# Side-chain swaps in a minibinder for a phage head morphogenesis protein

The target is a phage head morphogenesis domain-containing protein from Pseudomonas, possibly just one domain of it.

Target sequence: MRIRKLQNDISDSARLGIPVKFMHLSALTPTSREHHVERHGELFSGQEMLDWWAEGDNRVRCRCACTPVLLDNQGRPMTPELMVKAKMDLKAFKAS

Starting minibinder: DIEDMKKVIRFHEDVLRKGKTIETVSKEAKIDLKDLTSPSAEIAKTTLKGLIKNSKTEAQFAESVEALLLQSKRQLNFLQN

The two are predicted to dock like this:
Amino acid sequence: MRIRKLQNDISDSARLGIPVKFMHLSALTPTSREHHVERHGELFSGQEMLDWWAEGDNRVRCRCACTPVLLDNQGRPMTPELMVKAKMDLKAFKAS
Amino acid sequence: DIEDMKKVIRFHEDVLRKGKTIETVSKEAKIDLKDLTSPSAEIAKTTLKGLIKNSKTEAQFAESVEALLLQSKRQLNFLQN
């Protein structure tokens, strides 16, 4: 279902002409794979997210998600605080 | 998380329906959304806070709230299925 949500979010942004990127969200649990955890708080295009989930076994038993992040006219995130919060959560997870 | 997202959606629908200004939304969000602490709601609140801080015009803000509302509806549907 996460891939379908991503596909819908990509379609919505294209239809509405609203520029977005997608922030990766790891579940940040002890069973989360390290190369999934390292992506937490990183931004990717919709196609990059789809391609990553298609690589190898990334989508197999993946509990990761993503959330769209609105961009301004210069392609910069309108809400940089969102990624800052995510990286703080990642740092706290790695220290625990 | 579902109940928080329903409240987030209602808040943003009201913003658009009444054409609320950035200033009004900033004041009301601090009261109406304060107690919503679930993960999806925190993402939405952080996003709205960024839009309030960084929107250059009321028109840009309104467009961004429309996008956030659609994204929030997609998230609610995901949580329910």
């Amino acid at each position: 279902m996460r891939i379908r949500k991503l596909q819908n979010d990509i379609s919505d942004s294209a239809r509405l002409g609203i520029p977005v990127k997608f922030m990766h969200l790891s579940a940040l649990t002890p069973t989360s794979r390290e190369h999934h955890v390292e992506r937490h708080g990183e931004l990717f295009s919709g196609q990059e997210m789809l391609d990553w989930w298609a690589e190898g076994d990334n989508r197999v038993r993946c509990r990761c998600a993503c959330t769209p992040v609105l961009l301004d006219n210069q392609g910069r995130p309108m809400t940089p605080e969102l990624m800052v919060k995510a990286k703080m959560d990642l740092k706290a997870f790695k220290a625990s | 998380d579902i109940e928080d997202m329903k409240k987030v959606i209602r808040f943003h629908e009201d913003v658009l329906r009444k054409g609320k200004t950035i200033e009004t939304v900033s004041k009301e969000a601090k009261i109406d959304l304060k107690d919503l602490t679930s993960p999806s709601a925190e993402i939405a609140k952080t996003t709205l806070k960024g839009l309030i801080k960084n929107s250059k015009t009321e028109a840009q803000f309104a467009e961004s709230v429309e996008a956030l509302l659609l994204q929030s509806k997609r998230q609610l549907n995901f949580l329910q299925n």

All structures and outcomes here are computed, so every change in binding is a prediction rather than a measurement.

## Helix 4 and the target's N-terminal stretch

What happens when R74S shortens an arginine on the binder's helix 4 to serine?

Result: The mutant scores about level with the starting design, which stays in place. R74 lies against the target's N8 and forms a salt bridge with its D12. Serine gives up both for a hydrogen bond to target D9. Elsewhere, binder L70 leaves target D12 and binder I43 meets target T67. The new contacts may offset the lost ones.

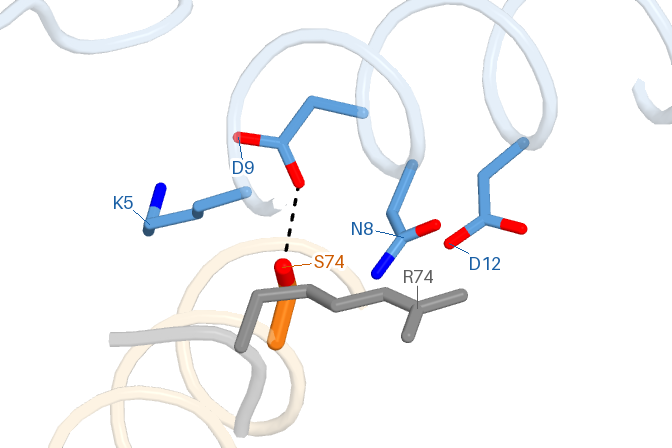
R74S beside target K5, N8, D9 and D12, with the old side chain in gray, the new one in orange and target residues in blue. Here and below, any dashes link polar atoms that lie close in one sampled model; the text goes by what most predictions agree on, which may be fewer bonds.

How does methionine do at the same position, in R74M?

Result: It scores far below the starting design and is dropped. The mutant has no reliable predicted placement on the target, so there are no new contacts to read. Methionine keeps much of arginine's length but has no charge or hydrogen-bond donor, which plausibly suits the target's acidic D9 and D12 poorly.

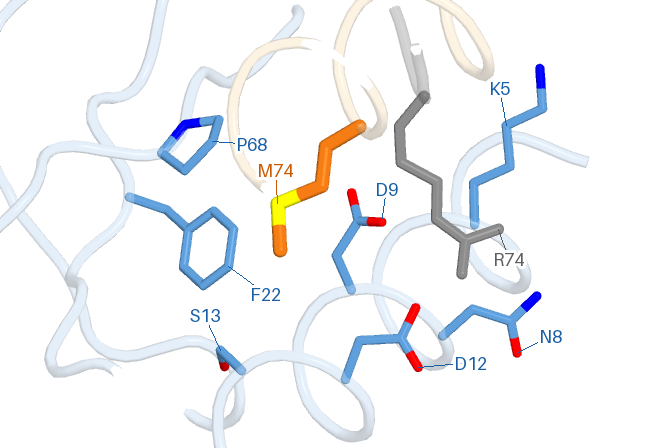
R74M among target residues including K5, N8, D9 and D12.

One turn along helix 4, what does F78L do by trading an aromatic ring for leucine?

Result: The score hardly moves, and F78 stays. The ring rests against target R2 and K5, while leucine touches M1 and K5. Binder R74 also picks up target K5. Either hydrophobic side chain can lie along the carbon portion of a lysine, so the ring itself seems dispensable.

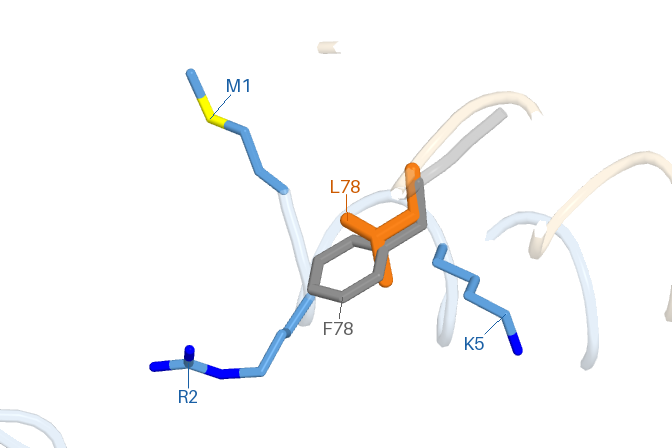
F78L next to target M1, R2 and K5.

What if the binder's polar amides give way to hydrophobic groups, with N54I on helix 3 and Q71V on helix 4?

Result: This mutant scores far below the starting design, and neither swap is kept. N54 hydrogen-bonds to the backbone of target M78, and Q71 sits against target P68. Isoleucine's side chain cannot make that bond, and valine has less reach than glutamine. With the mutant's position uncertain and the swaps made together, neither can be singled out.

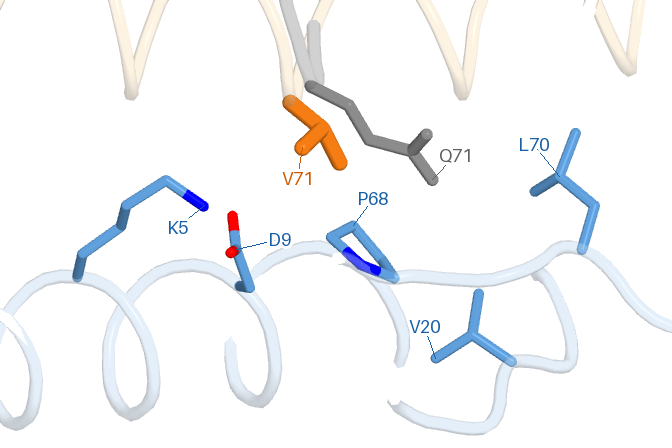
Q71V overlaid on the earlier design's pose, with target K5, D9, V20, P68 and L70.

Back at binder position 74, how does threonine fare in R74T?

Result: It scores far below the starting design, so arginine remains. No dependable pose emerges to show what replaces the contacts with target N8 and D12. Losing the charge cannot be the whole story, since serine is tolerated. Threonine branches right beside the backbone, which may fit badly at this point in the helix.

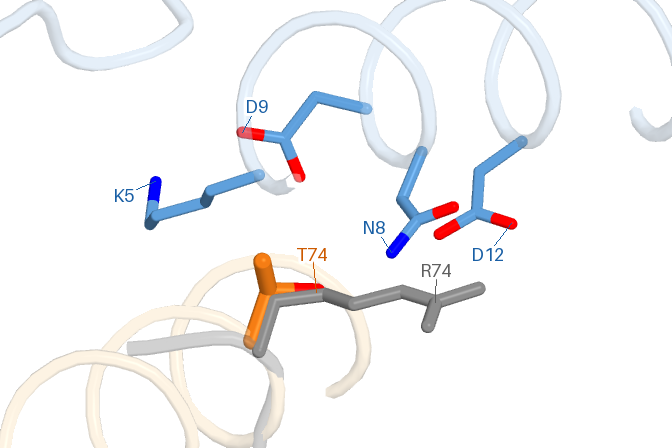
R74T superimposed on the earlier pose, near target K5, N8, D9 and D12.

## The middle of helix 4 and its surroundings

What comes of enlarging an alanine on helix 4 with A67L?

Result: The mutant scores far above the starting design and becomes the best design so far. Alanine touches only target I18 and L70. Leucine keeps those and extends to target D12, S13 and L16, while binder I43 gains target T67. The likely explanation is that leucine fills a largely hydrophobic hollow that a methyl group leaves mostly empty.

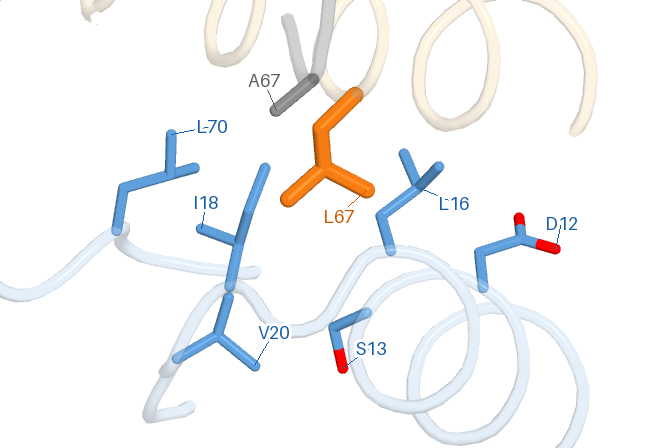
A67L with target D12, S13, L16, I18, V20 and L70.

How does the design respond when Q75D puts a negative charge on helix 4?

Result: It scores far below the best design so far, and Q75 is retained. Glutamine lies against target K5, and aspartate turns that contact into a salt bridge. Across the interface, however, binder I43 loses target T67, and target E81 loses both its contact with binder T46 and its salt bridge with binder K53. Aspartate is a poor helix former and may unsettle the binder's fit by more than the new ion pair repays.

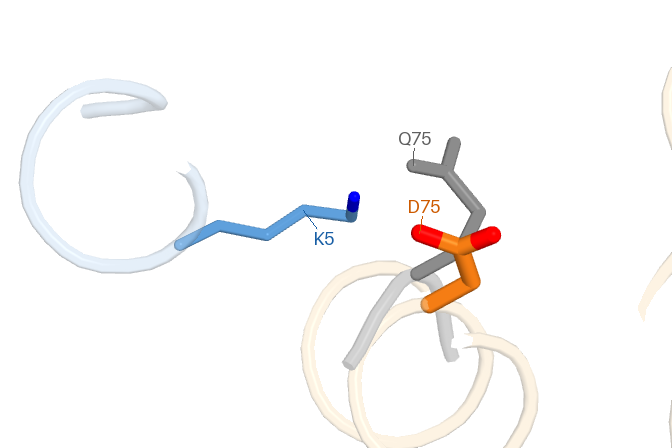
Q75D facing target K5.

Over on helix 3, what is the effect of the longer side chain in T47M?

Result: This one scores below the best design so far and is set aside. Threonine contacts target T79, whereas methionine lies against target L82, and binder I43 loses target T67. Methionine and leucine are chemically compatible, so the cost may come from extra bulk nudging helix 3.

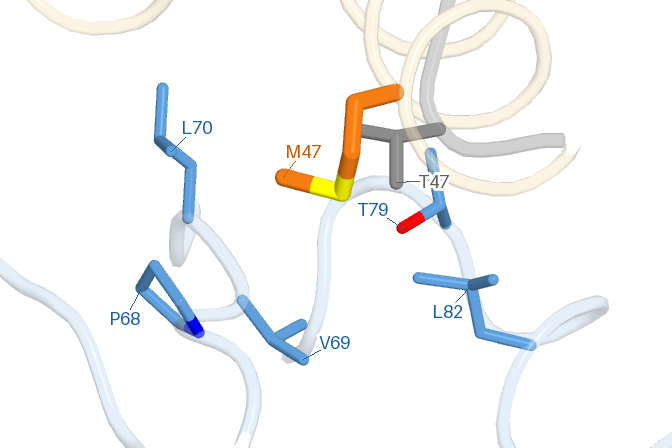
T47M near target P68, V69, L70, T79 and L82.

What happens when L67I replaces the binder's leucine with its isomer?

Result: The mutant scores far below the best design so far, and L67 stays. Isoleucine keeps target I18 and L70 but misses D12, S13 and L16, leaving the same footprint as alanine. Binder L51 also loses target L70, although binder N54 gains a hydrogen bond to target E81. Shape appears to matter here: leucine branches farther from the backbone and spreads its bulk farther into the hollow.

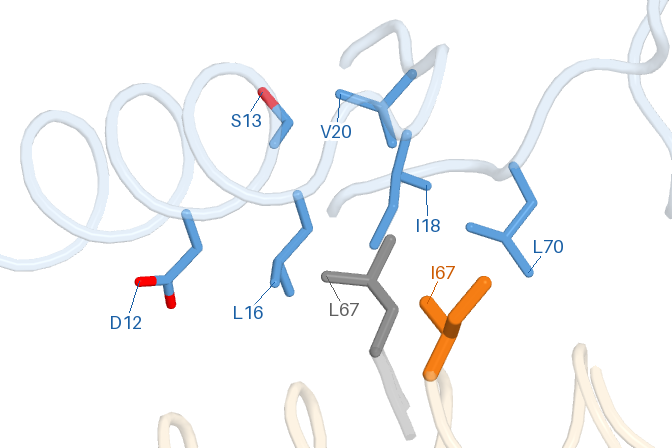
L67I amid target D12, S13, L16, I18, V20 and L70.

With L67 now in the binder, how does R74M fare?

Result: It again scores far below the best design so far and is discarded. Here arginine lies along target K5 and N8 and pairs with D12, though it also sits near the like charge of target R15. Methionine would remove that repulsion, yet the mutant cannot be placed with confidence. Better packing at position 67 apparently does not make up for losing the polar group.

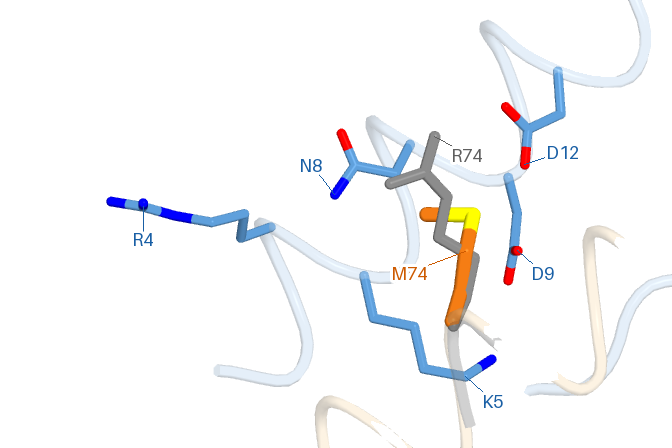
R74M laid onto the earlier pose, with target R4, K5, N8, D9 and D12.

What about combining N54E on helix 3 with F78W on helix 4?

Result: The pair scores below the best design so far, and neither swap goes forward. Glutamate still touches target M78 but loses asparagine's hydrogen bond to its backbone. Tryptophan keeps target R2 and K5 but, despite its size, loses the M1 contact that phenylalanine makes in this design. Either change could account for the drop.

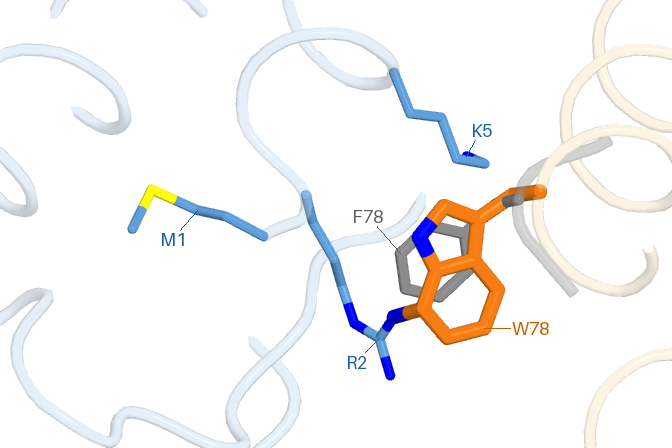
F78W alongside target M1, R2 and K5.

## Around the target's L70 and M78

What follows when T47S trims a side chain on helix 3 and S64Y adds a ring on helix 4?

Result: The mutant scores above the best design so far, and both swaps are carried forward. S64 only grazes target I18 and L70. Tyrosine settles against both, reaches target M78 and hydrogen-bonds to the backbone of target L71. Position 47, meanwhile, goes from resting on target T79 to merely brushing T79 and L82. A ring covering hydrophobic surface is an appealing explanation, but neither swap is tested alone, so the gain belongs to the pair.

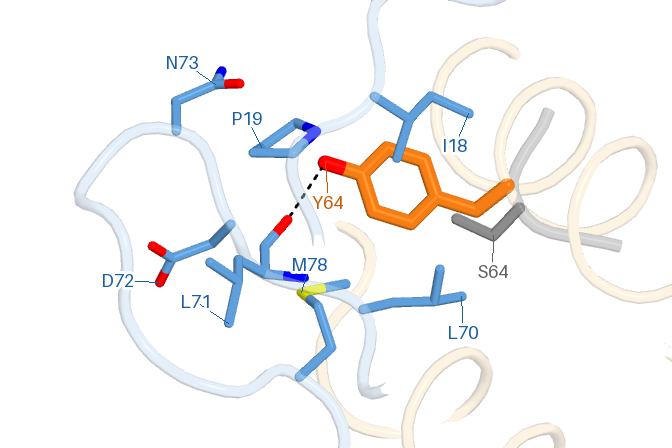
S64Y with target residues including I18, L70, L71 and M78.

How does moving a branch point on helix 3, with L51I, affect the design?

Result: It scores above the best design so far and takes its place. Leucine presses against target L70 and M78, which isoleucine hardly reaches. Binder T46 gains target T79, but binder N54 and Y64 lose their hydrogen bonds to the target's backbone, and binder E63 loses target I18. These contacts do not explain the improvement.

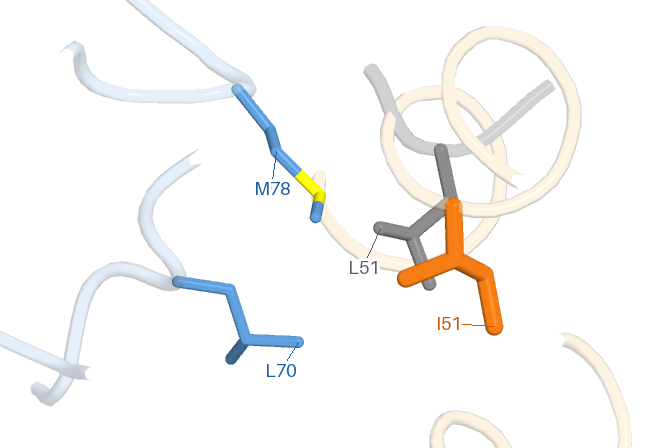
L51I beside target L70 and M78.

## Polar positions on helix 4 and the preceding loop

What does histidine do at binder position 74, in R74H?

Result: The mutant scores on a par with the best design so far, which keeps R74. Histidine holds on to target N8, lets go of K5 and replaces the salt bridge to D12 with a hydrogen bond. Together with the serine mutant, this suggests that a well-placed hydrogen bond to one of the target's aspartates can stand in for the ion pair.

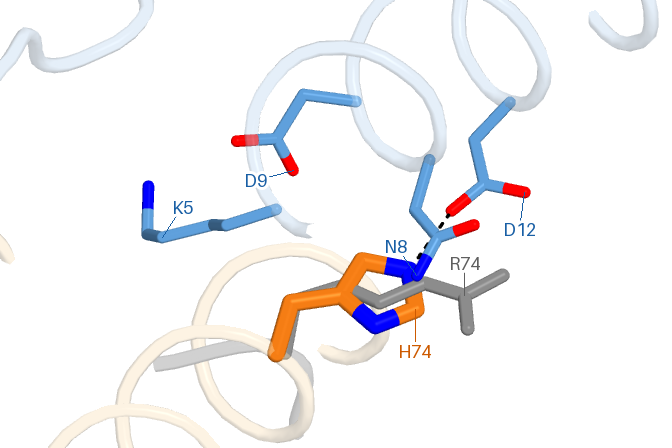
R74H with target K5, N8, D9 and D12.

And what does histidine do in the loop between helices 3 and 4, with K56H?

Result: The score is essentially unchanged, and the swap is not adopted. Lysine only skims target N73, and histidine makes no consistent contact with the target. There seems to be little here for this swap to disturb.

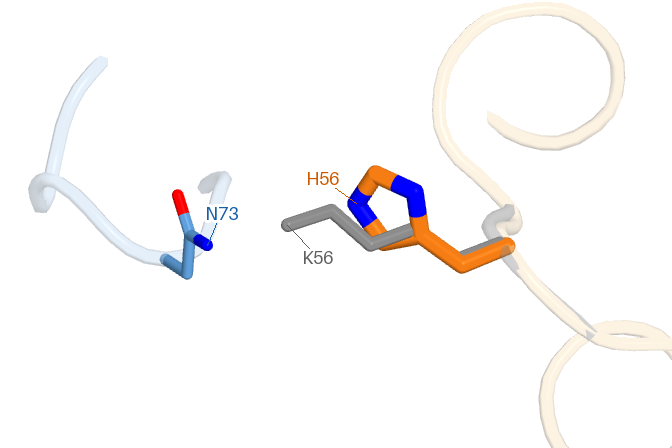
K56H near target N73.

## The target-facing sides of helices 3 and 4

What happens on helix 3 when S47T restores threonine and I51H introduces a polar ring?

Result: This mutant scores far below the best design so far, so S47 and I51 stay. Position 47 remains at the fringe of the interface, while histidine lies against target L70, M78 and T79, more closely than isoleucine does. Binder I43 and E63 regain target T67 and I18, respectively, and binder N54 recovers its backbone hydrogen bond. Against that, binder T46 loses target T79 and binder L68 loses target L70. Burying a polar ring against hydrophobic residues may be costly, though the swaps are not tested separately.

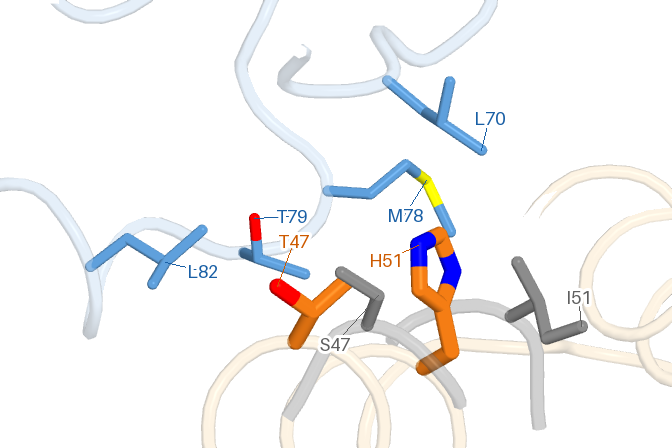
I51H and S47T with target L70, M78, T79 and L82.

How does helix 4 take a proline, in L67P?

Result: It scores far below the best design so far and is dropped. Proline touches target L16, I18 and L70 but lacks leucine's reach to D12 and S13. Binder T46 loses target T79 and binder R74 loses target K5, though binder N54 again bonds to the backbone of target M78. Proline has no backbone NH for helical hydrogen bonding, so it probably strains the helix as well as underfilling the hollow.

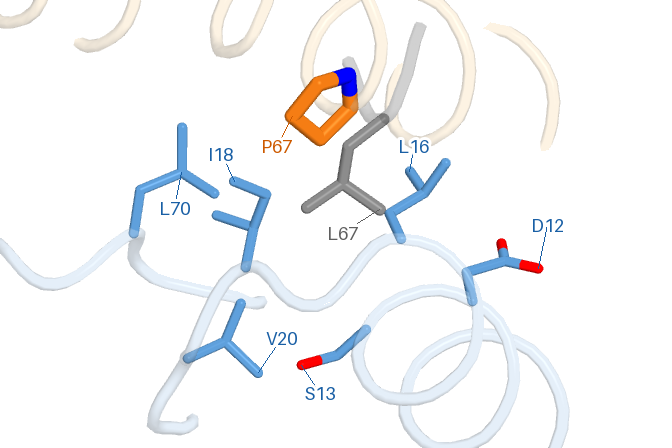
L67P among target D12, S13, L16, I18, V20 and L70.

What if the binder's own L70, on helix 4, is cut back with L70A?

Result: The mutant scores about the same as the best design so far, and leucine is kept. Both side chains rest against target D12. Leucine's extra carbons seem to add little beside this charged residue, in sharp contrast to position 67, one turn away.

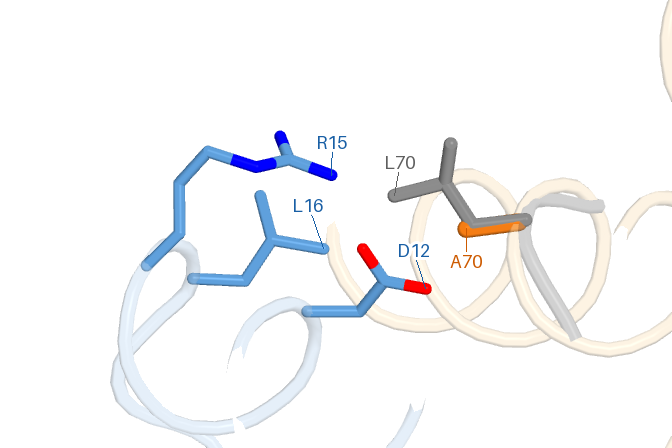
Binder swap L70A facing target D12, R15 and L16.

How does a polar ring fare at that same binder position, in L70H?

Result: It too scores level with the best design so far, which is left unchanged. Histidine contacts target D12, just as leucine and alanine do. Tolerance of such different side chains suggests that this position contributes little to predicted binding.

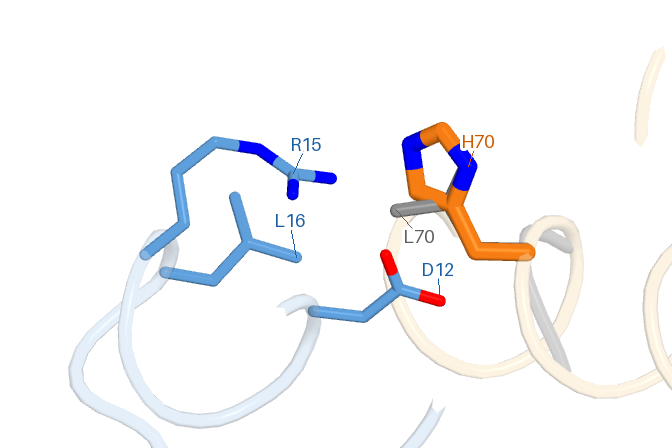
Binder swap L70H next to target D12, R15 and L16.

## The interface as a whole

The best design overall carries A67L, T47S, S64Y and L51I. It scores far above the starting design, and its interface is predicted with confidence.

Final sequence: DIEDMKKVIRFHEDVLRKGKTIETVSKEAKIDLKDLTSPSAEIAKTSLKGIIKNSKTEAQFAEYVELLLLQSKRQLNFLQN

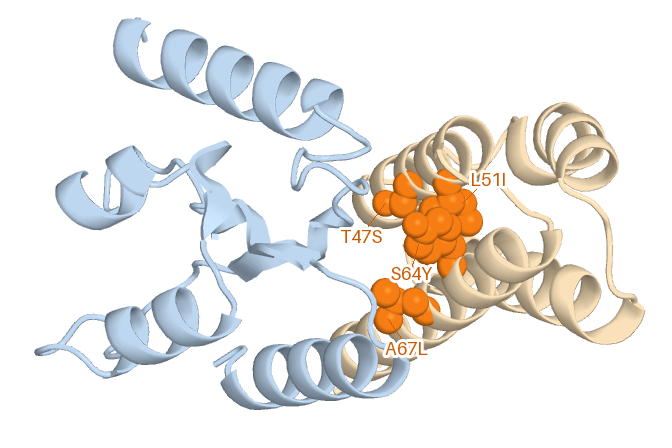
The final complex, with the target in pale blue, the binder in pale orange and side chains that differ from the start as orange spheres.

The predictions favor a binder whose helix 4 covers the target's hydrophobic L16, I18, L70 and M78. The clearest preference is for leucine at binder position 67, where alanine, isoleucine and proline all do far worse. Binder Y64, E66 and L68 extend that coverage, with Y64 favored in combination with a small serine at 47. On helix 3, binder I43, T46 and N54 meet the target's stretch from M78 to L82, and isoleucine is preferred to leucine at 51 despite its lighter contact.

Farther along helix 4, the predictions favor a side chain at 74 that forms a salt bridge or hydrogen bond with target D12 or D9, as arginine, histidine and serine do. Binder Q71 stays against target P68 and binder Q75 against target K5, while phenylalanine or leucine serves at 78. Binder positions 56 and 70 accept the swaps tried.

On these predictions, the other choices to avoid are methionine or threonine at 74, aspartate at 75 and methionine at 47, along with the pairs N54I with Q71V, N54E with F78W, and S47T with I51H. An added salt bridge or closer contact does not by itself improve modelled binding, which seems to depend more on well-shaped hydrophobic packing that leaves both helices seated on the target.